Building a nanobody against an acyl carrier protein

The surface this nanobody covers is mostly helical, with acidic and basic side chains set among greasy leucine and methionine. It belongs to an acyl carrier protein from the Streptomycetaceae, possibly one domain of a longer chain. All structures here are models, and every verdict on binding comes from a computed assessment of the interface, with nothing measured.

Target sequence: MTEHPTTTAGLTPDVEDLLVRELRVKPEALAADATLEEAGLDSLSLVELSVMLSELLDSKVSEDEIHDARTVGGLAVLVENKRRGR

Starting nanobody: EVQLLESGGGLVQPGGSLRLSCAASGRIGLIGLMAWFRQAPGKERELVSEITFAGNTNYADSVKGRFTISRDNSKNTLYLQMNSLKPEDTAVYYCNARIIQSGRLGDYWGQGTLVTVSS

Numbering runs sequentially along each chain, with no antibody scheme. Each round makes swaps in the nanobody's binding loops (CDRs) and compares the result with the parent, the best design so far.

At the start, the binder's CDR1 rests Leu30 against the target's Met52 and Glu55, and Leu33 against its Arg21. The binder's Leu33 and, in CDR2, Phe53 make backbone hydrogen bonds to the target's Glu22, while Asn56 makes one to Arg24. In CDR3, Arg98 forms a salt bridge with the target's Asp17, Ile100 lies against its Glu55 and Leu56, and Leu105 against its Asp14 and Asp17.

Q: What does T52S+N56S+I100P do?

A: Predicted binding is much weaker, and the model cannot place the binder reliably. In the parent, Asn56 bonds to the target's Arg24 and Ile100 leans on its Glu55 and Leu56. Proline may bend CDR3 away from that helix, but the three swaps cannot be judged separately.

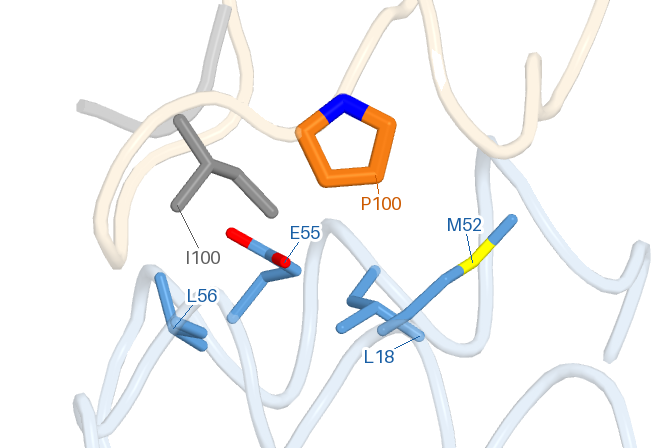
I100P near target Leu18, Met52, Glu55 and Leu56, with the old side chain gray, the new one orange and target residues blue. The close-ups each come from a single predicted structure, whose polar contacts are dashed; the text counts only contacts that most of the models share.

Q: How does L30N+L33I+G103E fare?

A: It is predicted to bind far more weakly, with no dependable pose. Polar asparagine is plausibly a poor substitute for Leu30 against the target's Met52. Glutamate at binder position 103 could also bring negative charge near the target's Glu55.

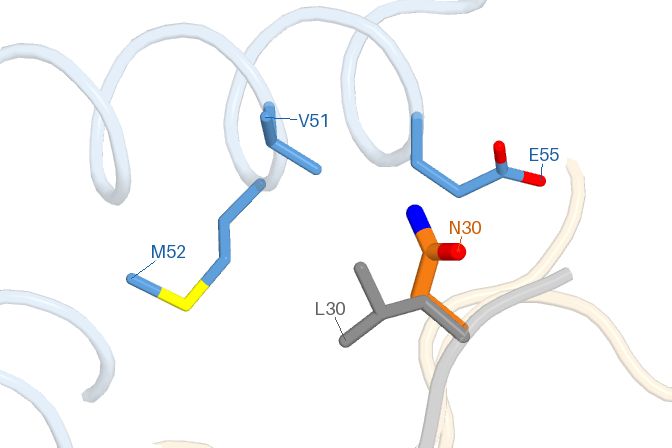
L30N laid onto the parent's pose, with target Val51, Met52 and Glu55.

Q: What comes of L33N+T52V+T57Y?

A: Predicted binding weakens sharply, and the binder's placement is uncertain. Both threonines only graze the target in the parent, whereas Leu33 lies along its Arg21. Losing that nonpolar contact with the arginine's long stem is one possible cause.

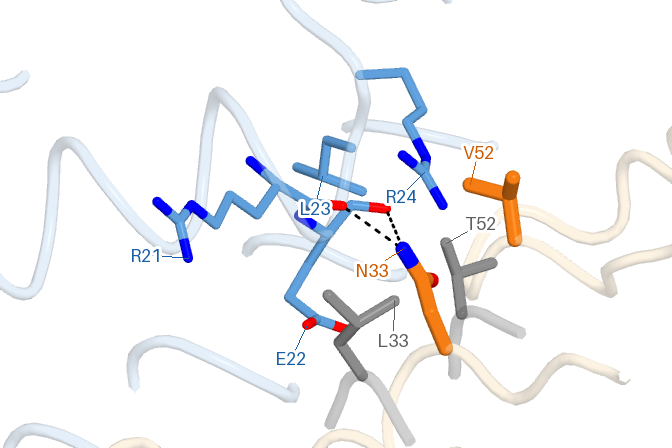
L33N and T52V with target Arg21, Glu22, Leu23 and Arg24.

Q: And G32K+L105P?

A: Much weaker binding is predicted, without a trustworthy pose. A long, charged lysine replaces a glycine at the edge of the target's Glu22, and proline replaces the leucine covering its Asp14 and Asp17. Either could disturb the shape of its loop.

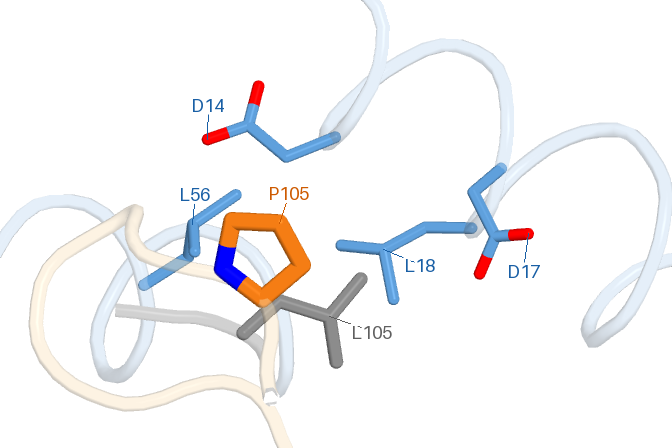
L105P laid onto the parent's pose, with target Asp14, Asp17, Leu18 and Leu56.

Q: What happens with L30Y+L33F+T52I?

A: Predicted binding is weaker. Tyr30 keeps the target's Met52, trades Glu55 for Val51 and hydrogen-bonds to Glu48. Phe33 keeps the leucine's contacts, and Ile52 meets the target's Arg24, which also gains a salt bridge from the binder's Glu50. The binder's Phe53 picks up the target's Leu23 and Ser45 but loses its backbone bond to Glu22, a loss that may outweigh the additions.

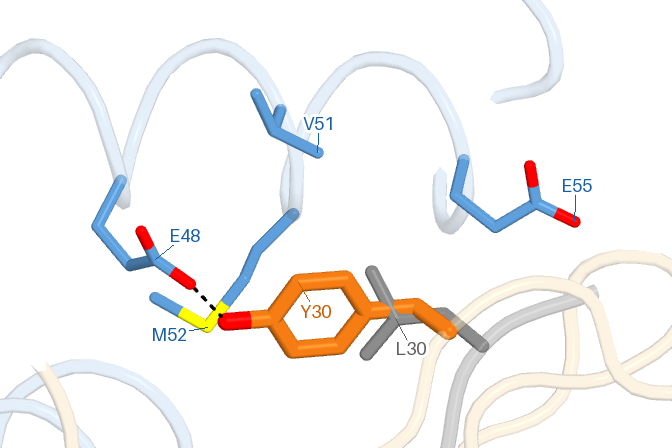
L30Y with target Glu48, Val51, Met52 and Glu55.

Q: Where does G32V+N58A+I100V lead?

A: To far weaker predicted binding and no settled pose. Valine shortens the side chain facing the target's Glu55 and Leu56, while at binder position 32 it adds a branch close to the backbone. Asn58 only brushes the target's Arg24 in the parent. The contacts do not single out a cause.

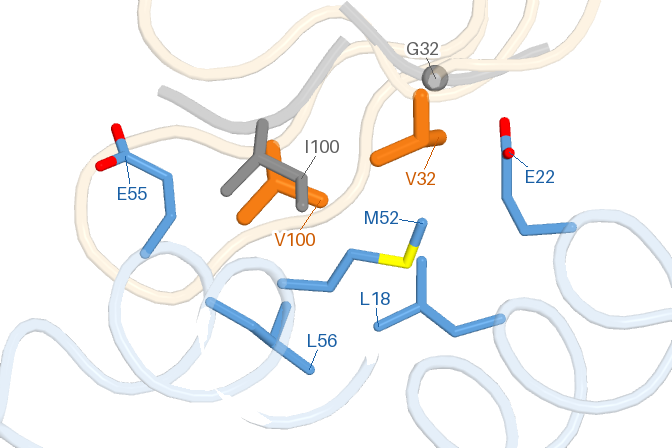
I100V and G32V with target Leu18, Glu22, Met52, Glu55 and Leu56.

Q: How about R98W+I100Y+L105I?

A: The variant is expected to bind much more weakly, and its position is unresolved. All three swaps alter CDR3 residues that touch the target, and the salt bridge to its Asp17 is no longer possible. Two large rings may be too much for this face.

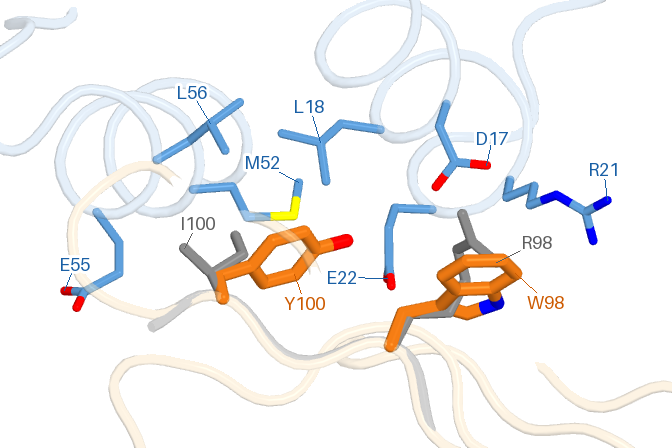
I100Y and R98W laid onto the parent's pose, with target Asp17, Leu18, Arg21, Glu22, Met52, Glu55 and Leu56.

Q: What is the effect of L33E+N56V+R98I?

A: Predicted binding becomes far weaker, with no reliable placement. Glutamate replaces a leucine that touches the target's Arg21 but also adjoins its Glu22, so the new charge may be repelled. The binder residues that engage the target's Arg24 and Asp17 change too, leaving the blame shared.

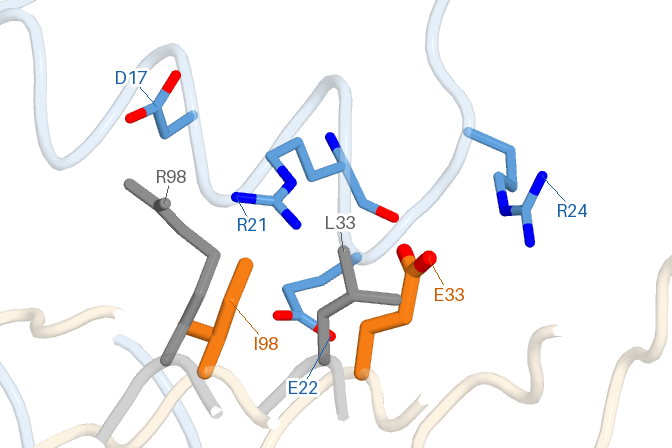
L33E and R98I with target Asp17, Arg21, Glu22 and Arg24.

Q: What follows from L30F+A54S+I100S?

A: Weaker binding is predicted, and the pose shifts. Phe30 extends its coverage to the target's Leu18 and Leu56, and Ser54 hydrogen-bonds to its Glu22. However, Ser100 meets the target's Asp14 in place of Glu55 and Leu56, and the binder's Leu33 loses its backbone bond to Glu22. The new contacts apparently do not replace the original arrangement.

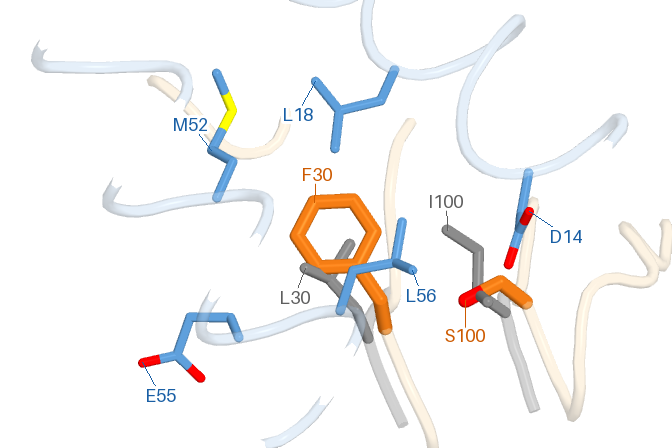
L30F and I100S, the old binder laid onto the new pose, with target Asp14, Leu18, Met52, Glu55 and Leu56.

Q: What does G103R+R104T+L105I change?

A: Predicted binding is about the same, so the starting design remains the parent. Arg103 makes a backbone-to-backbone bond with the target's Leu56, and Ile105 trades its Asp17 for Leu18 and Leu56 while keeping Asp14. The binder's Ile100 and Ser102 add contacts, but Phe53 loses its bond to the target's Glu22. Gains and losses seem to cancel.

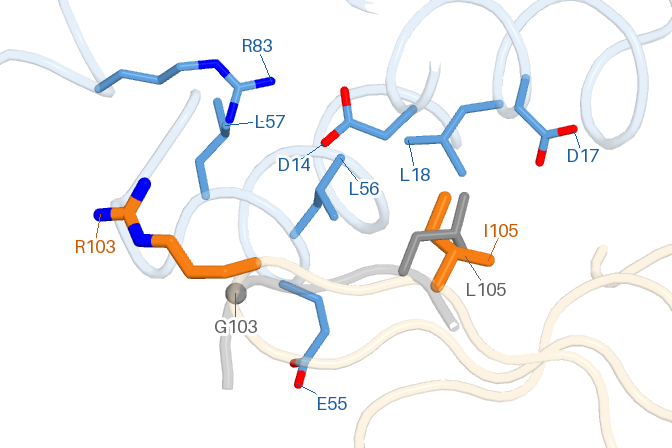
L105I and G103R with target Asp14, Asp17, Leu18, Glu55, Leu56, Leu57 and Arg83.

Q: How does L33D+T52S turn out?

A: Far weaker in predicted binding, and the model finds no convincing pose. Both positions face the target's Arg21 and Glu22. A short acid there may suit the site less than leucine does, though T52S also appears in the first round and could contribute.

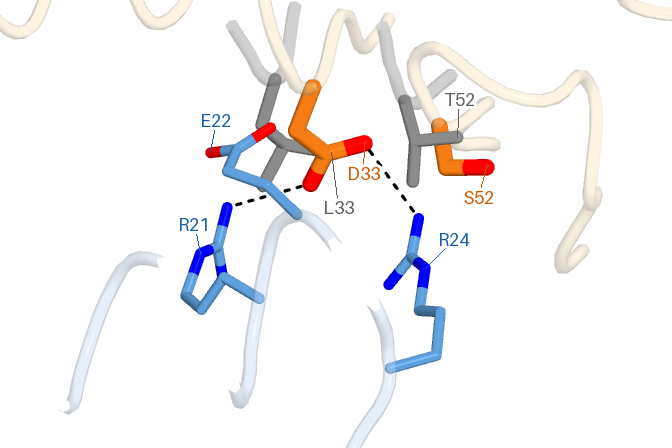
L33D and T52S with target Arg21, Glu22 and Arg24.

Q: What about G32Y+T52Y+I100Y?

A: Predicted binding is again much weaker, with the placement in doubt. Tyrosines replace two small residues that skim the target's Glu22 and the isoleucine beside its Leu56. Crowding is a reasonable guess.

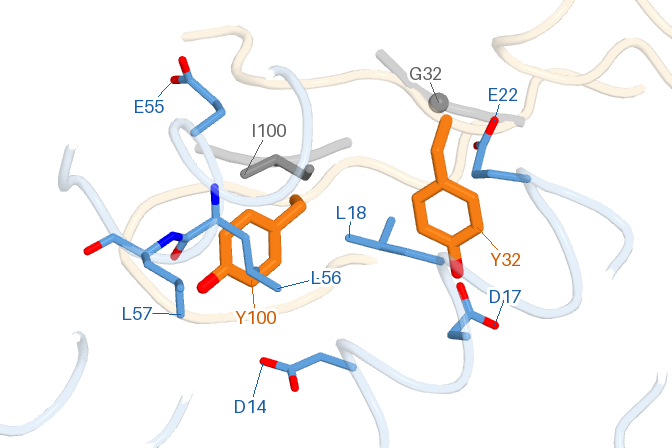
I100Y and G32Y laid onto the parent's pose, with target Asp14, Asp17, Leu18, Glu22, Glu55, Leu56 and Leu57.

Q: What results from N56R+R104K+D107E?

A: Predicted binding is stronger, and this becomes the parent. Arg56 exchanges the asparagine's backbone bond to the target's Arg24 for a salt bridge with its Glu48, while the binder's Glu50 now pairs with Arg24. Lys104 still only skims the target, and Glu107 has no steady contact. The complementary charges are the likeliest explanation, although no swap is tested alone.

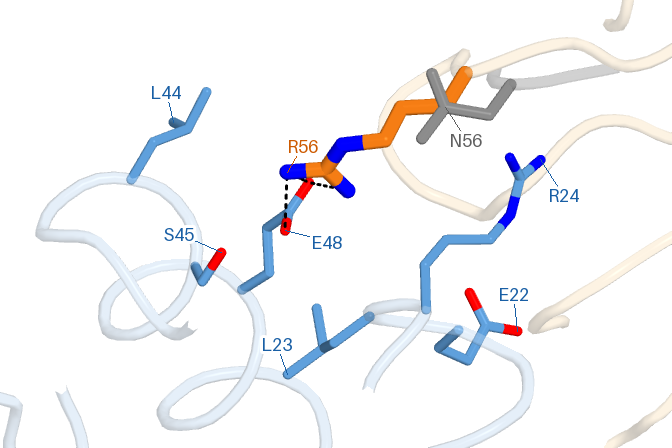
N56R with target Glu22, Leu23, Arg24, Leu44, Ser45 and Glu48.

Q: How does G32L+F53R compare?

A: Stronger binding is predicted, and both swaps carry forward. Leu32 settles against the target's Glu22 and Met52, apparently filling space that glycine leaves open. Arg53 gives up the ring's contact with the target's Val51 and Met52 but keeps the backbone bond to Glu22, and its charge may suit this acidic area. The binder's Arg56 adds a backbone bond and close contact with the target's Arg24, while Ala54 slips off Glu48.

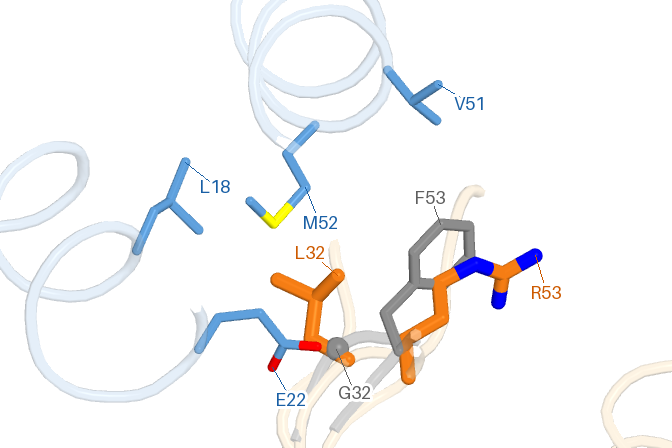
F53R and G32L with target Leu18, Glu22, Val51 and Met52.

Q: What does I28T+N58D+R98L bring?

A: The design is predicted to bind more strongly and takes over as parent. Leu98 sacrifices the salt bridge to the target's Asp17 but still lies against its Arg21, now without a positive charge beside it. The binder's Ile100 gains the target's Leu18 and Met52, and Thr52 gains Arg24, while Leu105 leaves Asp17. Thr28 and Asp58 make little or no contact. Relief of repulsion may help, but cannot be all that matters, since tryptophan and isoleucine at position 98 accompany much weaker predictions.

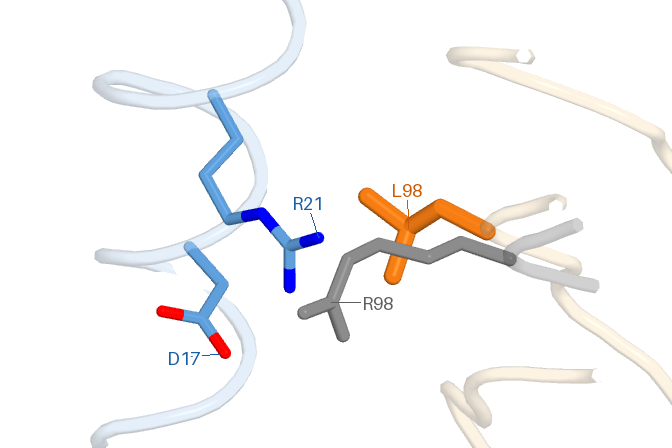
R98L with target Asp17 and Arg21.

Q: What happens under L33F+A54I?

A: Predicted binding is weaker. Phe33 keeps the backbone bond to the target's Glu22, and Ile54 reaches its Leu44 and Glu48. The salt bridge to Glu48 passes from the binder's Arg56 to Arg53, so the added bulk may be upsetting a better arrangement of CDR2.

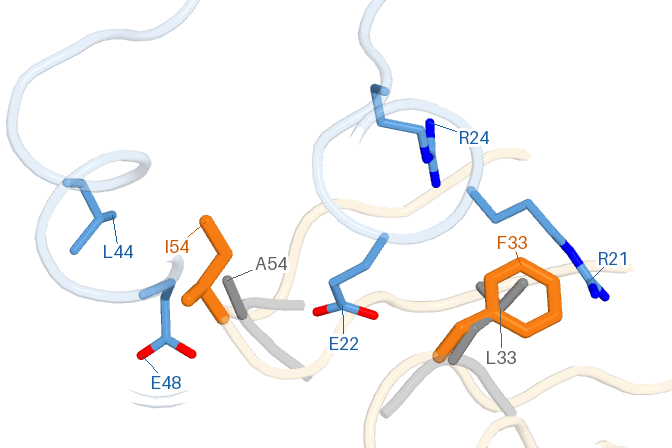
L33F and A54I with target Arg21, Glu22, Arg24, Leu44 and Glu48.

Q: And L32P+T52E+T57I?

A: Much weaker binding is predicted, with no credible pose. Proline removes the leucine lying against the target's Glu22 and Met52. Glutamate replaces a threonine that touches both its Arg24 and Glu22, where repulsion may offset any attraction. Thr57 is peripheral in the parent.

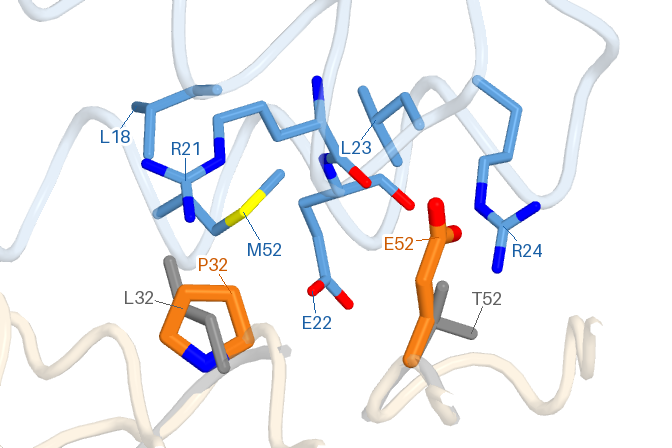
L32P and T52E laid onto the parent's pose, with target Leu18, Arg21, Glu22, Leu23, Arg24 and Met52.

The best design overall comes from round 15 and carries I28T+G32L+F53R+N56R+N58D+R98L+R104K+D107E. Its predicted binding is far stronger than the start's, and its interface is modelled with confidence.

Final nanobody: EVQLLESGGGLVQPGGSLRLSCAASGRTGLILLMAWFRQAPGKERELVSEITRAGRTDYADSVKGRFTISRDNSKNTLYLQMNSLKPEDTAVYYCNALIIQSGKLGEYWGQGTLVTVSS

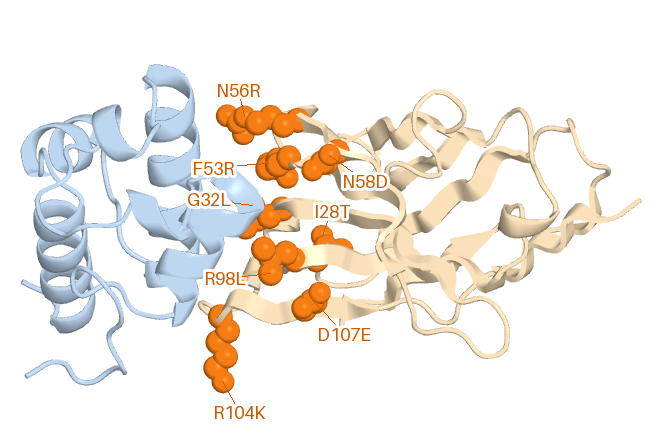
The final complex, with the target pale blue, the binder pale orange and side chains that differ from the start as orange spheres.

The predictions favor medium-sized aliphatic side chains over the target's Leu18, Met52 and Leu56, supplied by the binder's Leu30, Leu32, Ile100 and Leu105. They also favor keeping the backbone bonds from binder positions 33 and 53 to the target's Glu22, with leucine at 33 and threonine nearby at 52. Around these, the preferred charges are complementary: the binder's Arg56 pairs with the target's Glu48, Glu50 with Arg24 and, in the final model, Glu107 with Arg21. Neutral Leu98 lies against that same arginine.

The predictions disfavor prolines in the contacting loops, aromatic rings at binder positions 30, 32, 33, 98 and 100, and polar or acidic replacements for Leu33. Every design that changes Leu30, Leu33, Thr52 or Ile100 is predicted to bind more weakly, although the swaps always come in groups, so each preference remains an inference.